# Shaping a minibinder against ADL355Wp

An acidic helical face next to exposed aromatic side chains poses a mixed problem: a binder has to satisfy carboxylates while covering hydrophobic surface. This site on ADL355Wp, from Eremothecium, presented both.

Target sequence: MIGACRHGDKCSKRHNSPINSYTIVIYNMYVPPRDYKDLHALTEDFESFYEDVFLEAARFGEVQELIVCENKTDHLNGNVYIRYSTIDAAKAARDALITRWYGERPLYCDLSHVTDFREAVCKSYEEGTCDRGEQCNFIHRRIIGYHIANGLMLSQWKSRHIMPQHRSDEARNTGHVAHSSAAVTAPLPPSA

Starting binder, 64 residues: MSEEEIEEEIEEIEEEFRAALMELRRKYSAGSRRPNSERAFVPAEEVEPLLEAMEERIERVRRR

Backbone model:
Amino acid sequence: MIGACRHGDKCSKRHNSPINSYTIVIYNMYVPPRDYKDLHALTEDFESFYEDVFLEAARFGEVQELIVCENKTDHLNGNVYIRYSTIDAAKAARDALITRWYGERPLYCDLSHVTDFREAVCKSYEEGTCDRGEQCNFIHRRIIGYHIANGLMLSQWKSRHIMPQHRSDEARNTGHVAHSSAAVTAPLPPSA
Amino acid sequence: MSEEEIEEEIEEIEEEFRAALMELRRKYSAGSRRPNSERAFVPAEEVEPLLEAMEERIERVRRR
């Protein structure tokens, strides 16, 4: 898969979405404020957005990666890509999010062919050297503070492994398993 | 009805929709980790009737 969109600069529809994927895309979800006072206000707005999306997304399963696009081209600008640990979680998230509004707009959400963000992300943009402008079909990642992203990942890990009785419906659908040895062996926390 | 009066009435209808949507956002943000967020996720089932009513009212105004 080359970039985030197989149709390049002529992509205007979502009709070739995969049947199964670990990844969802929410189209044009992030709209930064037009009249921010300074860069600090813009950063706080994006951090709030990132937290909103992460927390809602985590209700459907384990979030492995969350990327917000800042590409100039309309079909990528503001897109949110979320990769889950399971295909079922991604499908549940897609089905739930297409019935949601966020702020003043309805969400447009689908499964995505993007599964390896190392291949989908524009390396030149990460280095500050991308000069393709609106012609770039690789993801231009909007940077989130490392402590914000890691804090959310750690909170998710704690919710899934330390306090399982407070987790989402996912825990309710697994049969009750009373294994004392399993309770003493916790997996490693995510990389902080 | 003048074009100015039509546009004014449509603006009022649109403002009523935005106010109703704001109340829905407050309702759904109250149960979140960020209860004061004005960007809460709201089920489309609650928004769609408001949107349909607004669109119908606007269509009636435009027909006159």

Initially, the binder's loop arginines paired with target D45, E51 and D52, its short strand hydrogen-bonded to the backbone of target W101, and its two helices flanked that tryptophan. All structures and binding outcomes here were predicted, not measured. Each trial mutated the best design so far and was compared with it.

## Trial 1: R18->M + R34->E

Predicted binding was reduced, and no reliable pose emerged. Binder R18, in the first helix, had only grazed target E104, but loop residue R34 had formed salt bridges with target E51 and D52. Glutamate probably repelled those acids, although the methionine may have contributed.

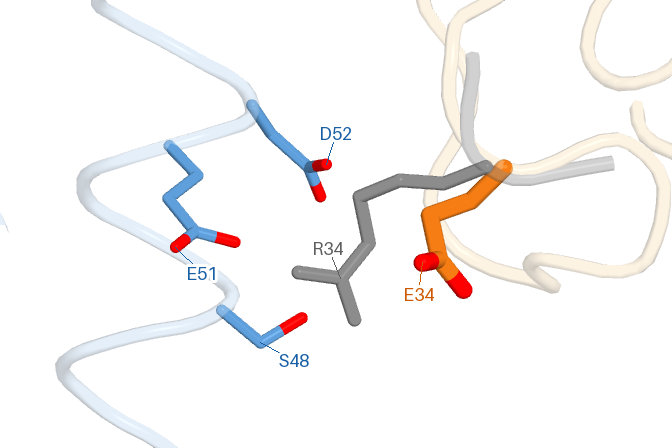
Binder R34->E near target S48, E51 and D52, with the old side chain gray, the new one orange and target residues blue. Dashes in these pictures mark polar contacts in a single prediction; the text follows the consensus of the predictions, so the two can differ.

## Trial 2: R34->N + V47->A

The modelled interaction got stronger, and both mutations were kept. Binder N34 traded the salt bridges for hydrogen bonds to target D52 and the S48 backbone, and rested against L55. Binder S37 also gained a bond to D52, so neutral donors seemed adequate here. In the second helix, A47 touched target W101 as valine had. Neither mutation was tested alone.

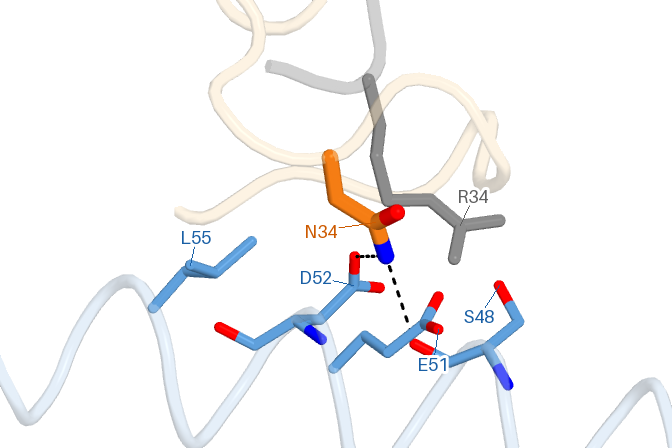
Binder R34->N with target S48, E51, D52 and L55.

## Trial 3: R25->M + E48->D

Predicted affinity was higher, so this pair was carried forward. In the first helix, M25 stayed against target G103 but gave up arginine's salt bridge to E104. In the second, D48 hydrogen-bonded to target W101, which glutamate had merely touched. The shorter acid may have been better placed for the indole NH.

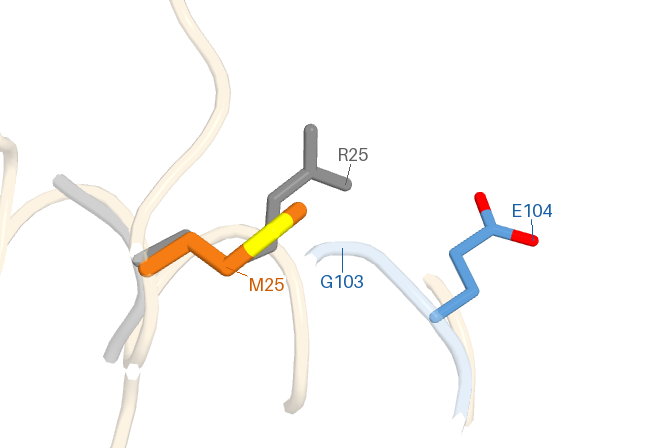
Binder R25->M beside target G103 and E104.

## Trial 4: A47->S

This single mutation caused a large predicted loss and left no dependable pose. The binder's alanine methyl had lain against target W101. Adding a hydroxyl plausibly put a polar group where it could not easily find a partner.

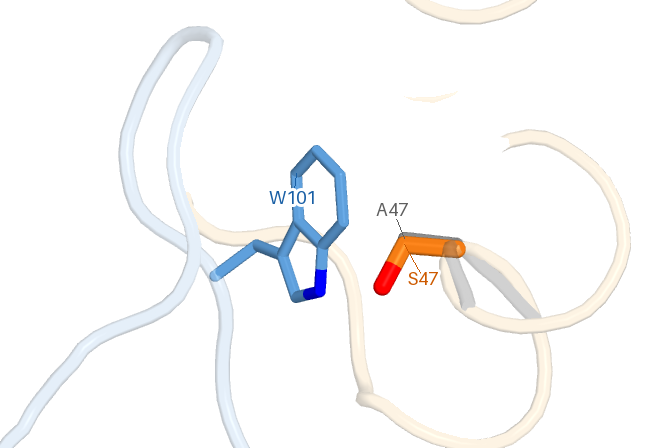
Binder A47->S near target W101, with the variant overlaid on the earlier pose.

## Trial 5: A47->G

Glycine was computed to be unfavorable, though less so than serine. Without its methyl, the position hardly reached target W101. Glycine may also have loosened the binder's helix.

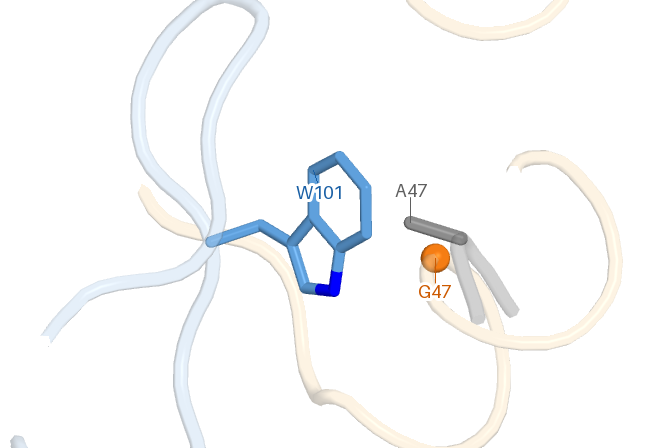
Binder A47->G beside target W101.

## Trial 6: F41->H + L51->A

Predicted affinity was much lower. On the binder's strand, F41 had nestled among target M29, D52, E56, L97, Y102 and L107. Histidine hydrogen-bonded to target R100 but lost M29, D52, L97 and L107, suggesting a poor match for a partly hydrophobic pocket. Binder A51 still touched target W101 with a smaller side chain, and could share the blame.

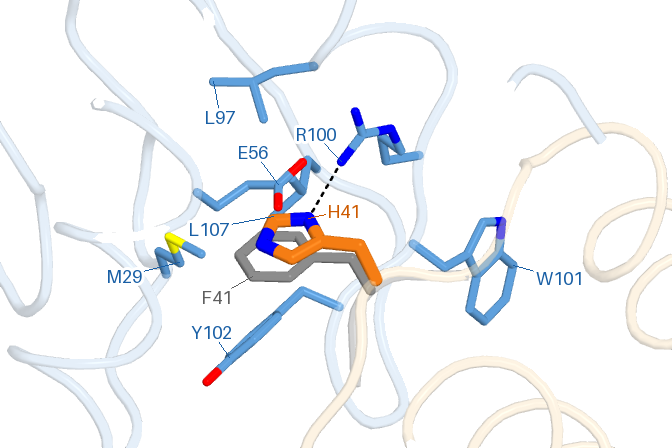
Binder F41->H among target M29, E56, L97, R100, W101, Y102 and L107.

## Trial 7: S37->Y + A47->I

The modelled interaction got much weaker. Binder S37 had hydrogen-bonded to target D52, whereas tyrosine only brushed D45, and binder N34 lost its bond to the target's S48 backbone. I47 kept contact with target W101. Added bulk at either position may have disturbed the fit.

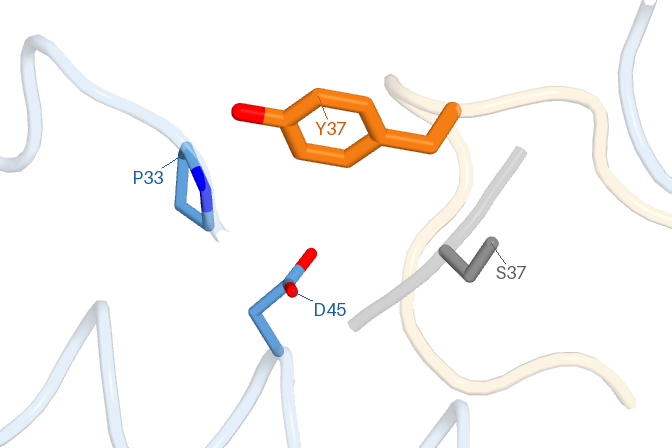
Binder S37->Y with target P33 and D45, the old binder superimposed on the new pose.

## Trial 8: R33->Y + P43->Y

Predicted binding was essentially unchanged, and neither mutation was kept. Binder Y33 removed a like-charge encounter with target R59 but made little contact beyond grazing L55. On the strand, Y43 lay against target R100 and T174, where proline had skimmed T99. These contacts did not explain the lack of benefit.

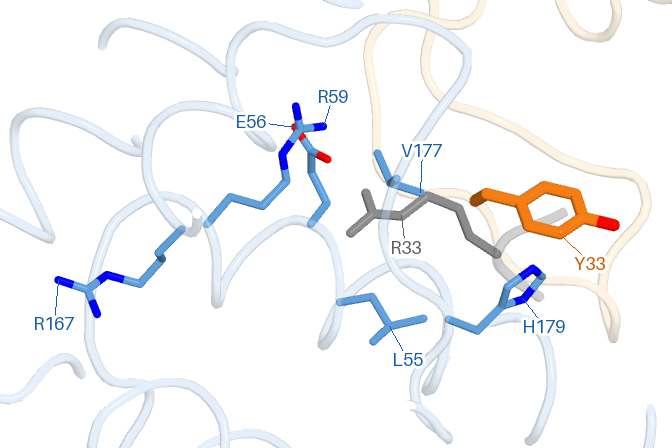
Binder R33->Y with target L55, E56, R59, R167, V177 and H179.

## Trial 9: A44->Q + A47->D

The pair was computed to be strongly unfavorable, with no trustworthy pose. Binder A44, in the second helix, had shared a backbone hydrogen bond with target T99, which glutamine could in principle retain. Given the serine result, a charge at binder position 47, against target W101, was the likelier culprit.

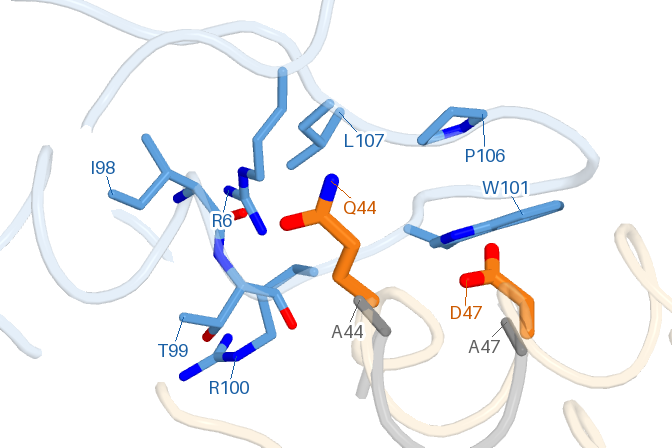
Binder A44->Q + A47->D overlaid on the earlier pose, near target R6, I98 to W101, P106 and L107.

## Trial 10: A44->R

Arginine alone gave a predicted gain and was retained. It preserved the backbone bond to target T99, added packing against R100 and W101, and hydrogen-bonded to the backbones of I98 and L107. Its length and multiple donors apparently let it use carbonyls beyond alanine's reach.

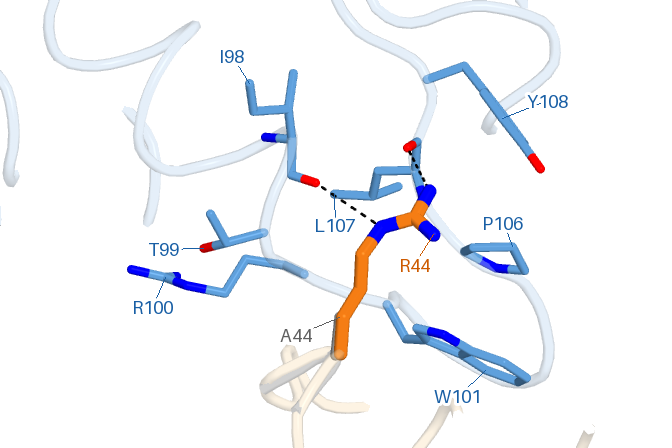
Binder A44->R with target I98 to W101 and P106 to Y108.

## Trial 11: R33->P + E38->K

Predicted binding was improved, and both loop mutations stayed. Neither old residue had held a steady contact in the preceding design. Now P33 sat against target L55, while K38 touched target S48 and bonded to it through its own backbone. Binder R39 lost its hydrogen bonds to target Y102 and the D45 backbone. Proline may have stiffened the loop, and lysine may have better suited the acidic surroundings.

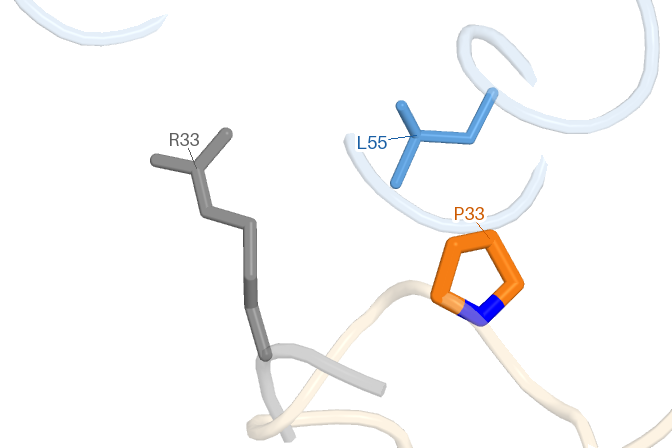
Binder R33->P beside target L55, the old binder superimposed on the new pose.

## Trial 12: F17->V + S37->I

Predicted affinity fell sharply. In the first helix, valine lost phenylalanine's contact with target W101. In the loop, isoleucine met target D52 with hydrocarbon instead of a hydroxyl, and binder N36 and K38 lost their backbone bonds to target S48. Either mutation could have been costly.

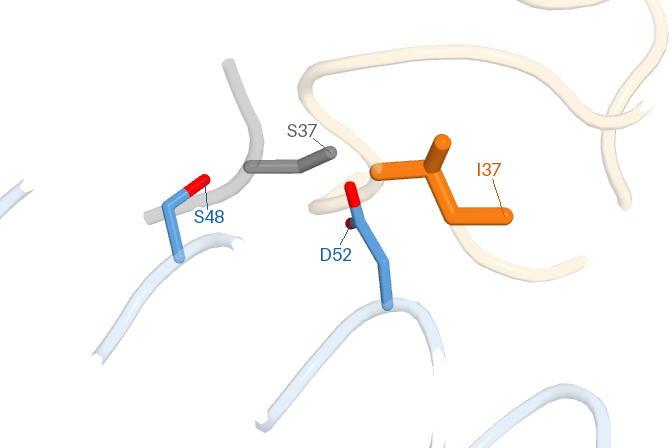
Binder S37->I near target S48 and D52.

## Trial 13: R39->N + P43->Y

The modelled interaction got weaker. In the loop, N39 still touched target Y102 and G103 but lacked arginine's salt bridge to D45. Binder Y43 again lay against target R100. Since that tyrosine had appeared in a neutral pair earlier, the missing salt bridge was the more likely cause.

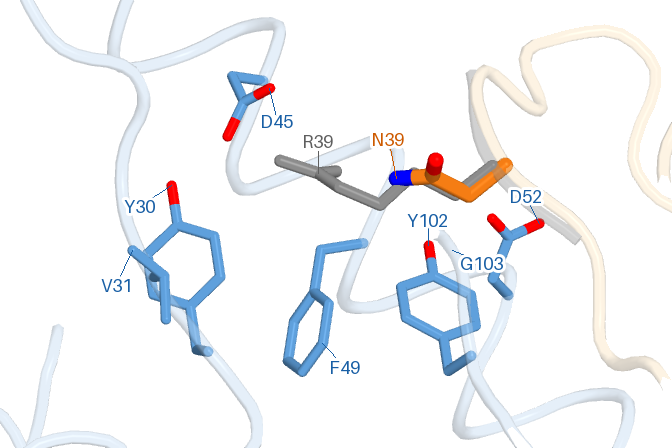
Binder R39->N with target Y30, V31, D45, F49, D52, Y102 and G103.

## Trial 14: N36->R + S37->R

Predicted binding stayed about the same, so the pair was dropped. Binder R36 replaced a hydrogen bond to target E51 with salt bridges to E47 and E51, while R37 gave up serine's bond to target D52. Gain and loss may have cancelled.

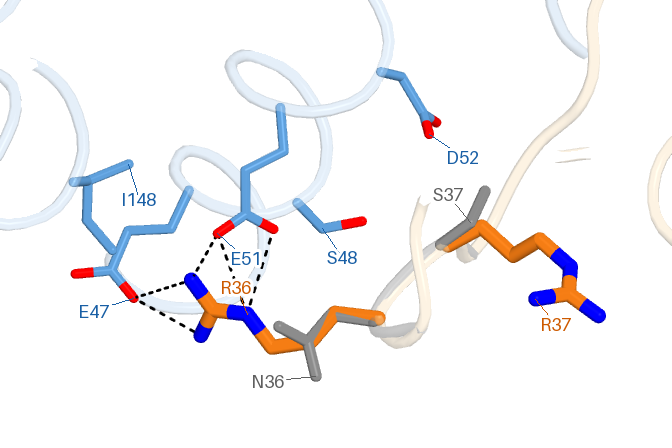
Binder N36->R + S37->R with target E47, S48, E51, D52 and I148.

## Trial 15: K38->T + D48->R

This brought a large predicted loss. Binder T38 lost lysine's contacts with target S48, and binder R48 lost aspartate's hydrogen bond to target W101. Both ends of the interface suffered, so neither mutation could be singled out.

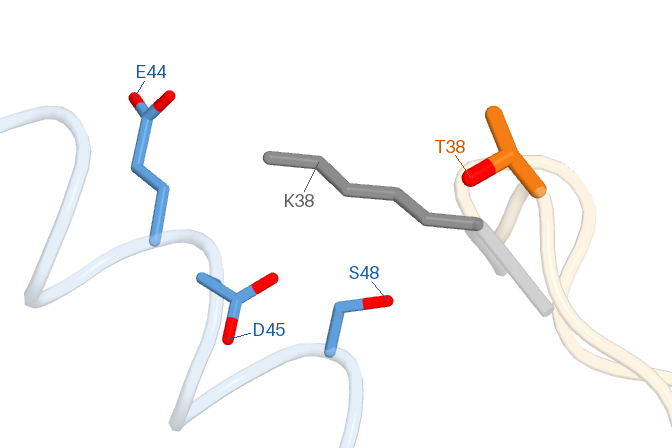
Binder K38->T near target E44, D45 and S48.

## The resulting design

The best design came from trial 11 and carried R25->M + R33->P + R34->N + E38->K + A44->R + V47->A + E48->D. Its predicted binding was far stronger than the starting binder's, with a confidently modelled interface.

Final sequence: MSEEEIEEEIEEIEEEFRAALMELMRKYSAGSPNPNSKRAFVPREEADPLLEAMEERIERVRRR

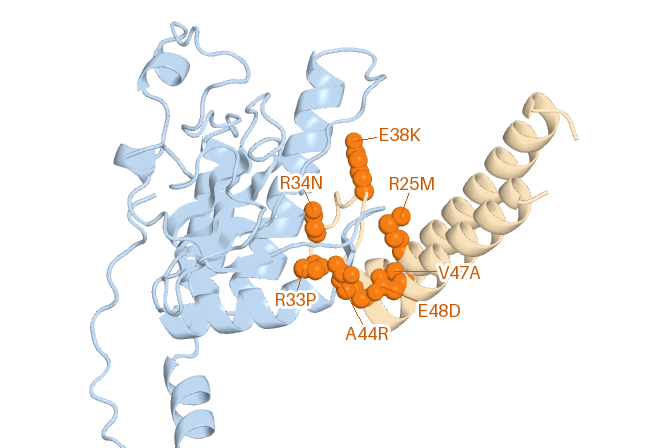
The final complex, with the target pale blue, the binder pale orange and mutated side chains as orange spheres.

## What this target wants

The predictions favored surrounding target W101 with hydrophobic binder residues F17, L21 and L51, a small nonpolar A47 and a short hydrogen-bond acceptor, D48. Binder F41 filled the neighboring pocket, A40 and V42 paired with the target's backbone, and R44 supplied long-reaching donors. Only A47 and R44 were probed by single mutations, so the other preferences are less certain.

Along the target's acidic helix, the models favored polar binder residues N34, N36 and S37, basic K38 and R39, and P33 against target L55. Extra salt bridges did not guarantee a predicted gain. The clearest things to avoid in the binder were polarity or glycine at 47. Paired mutations also cautioned against an acid at 34, bulky hydrophobes at 37, shrinking F17 or F41, and giving up the charges of R39 or D48.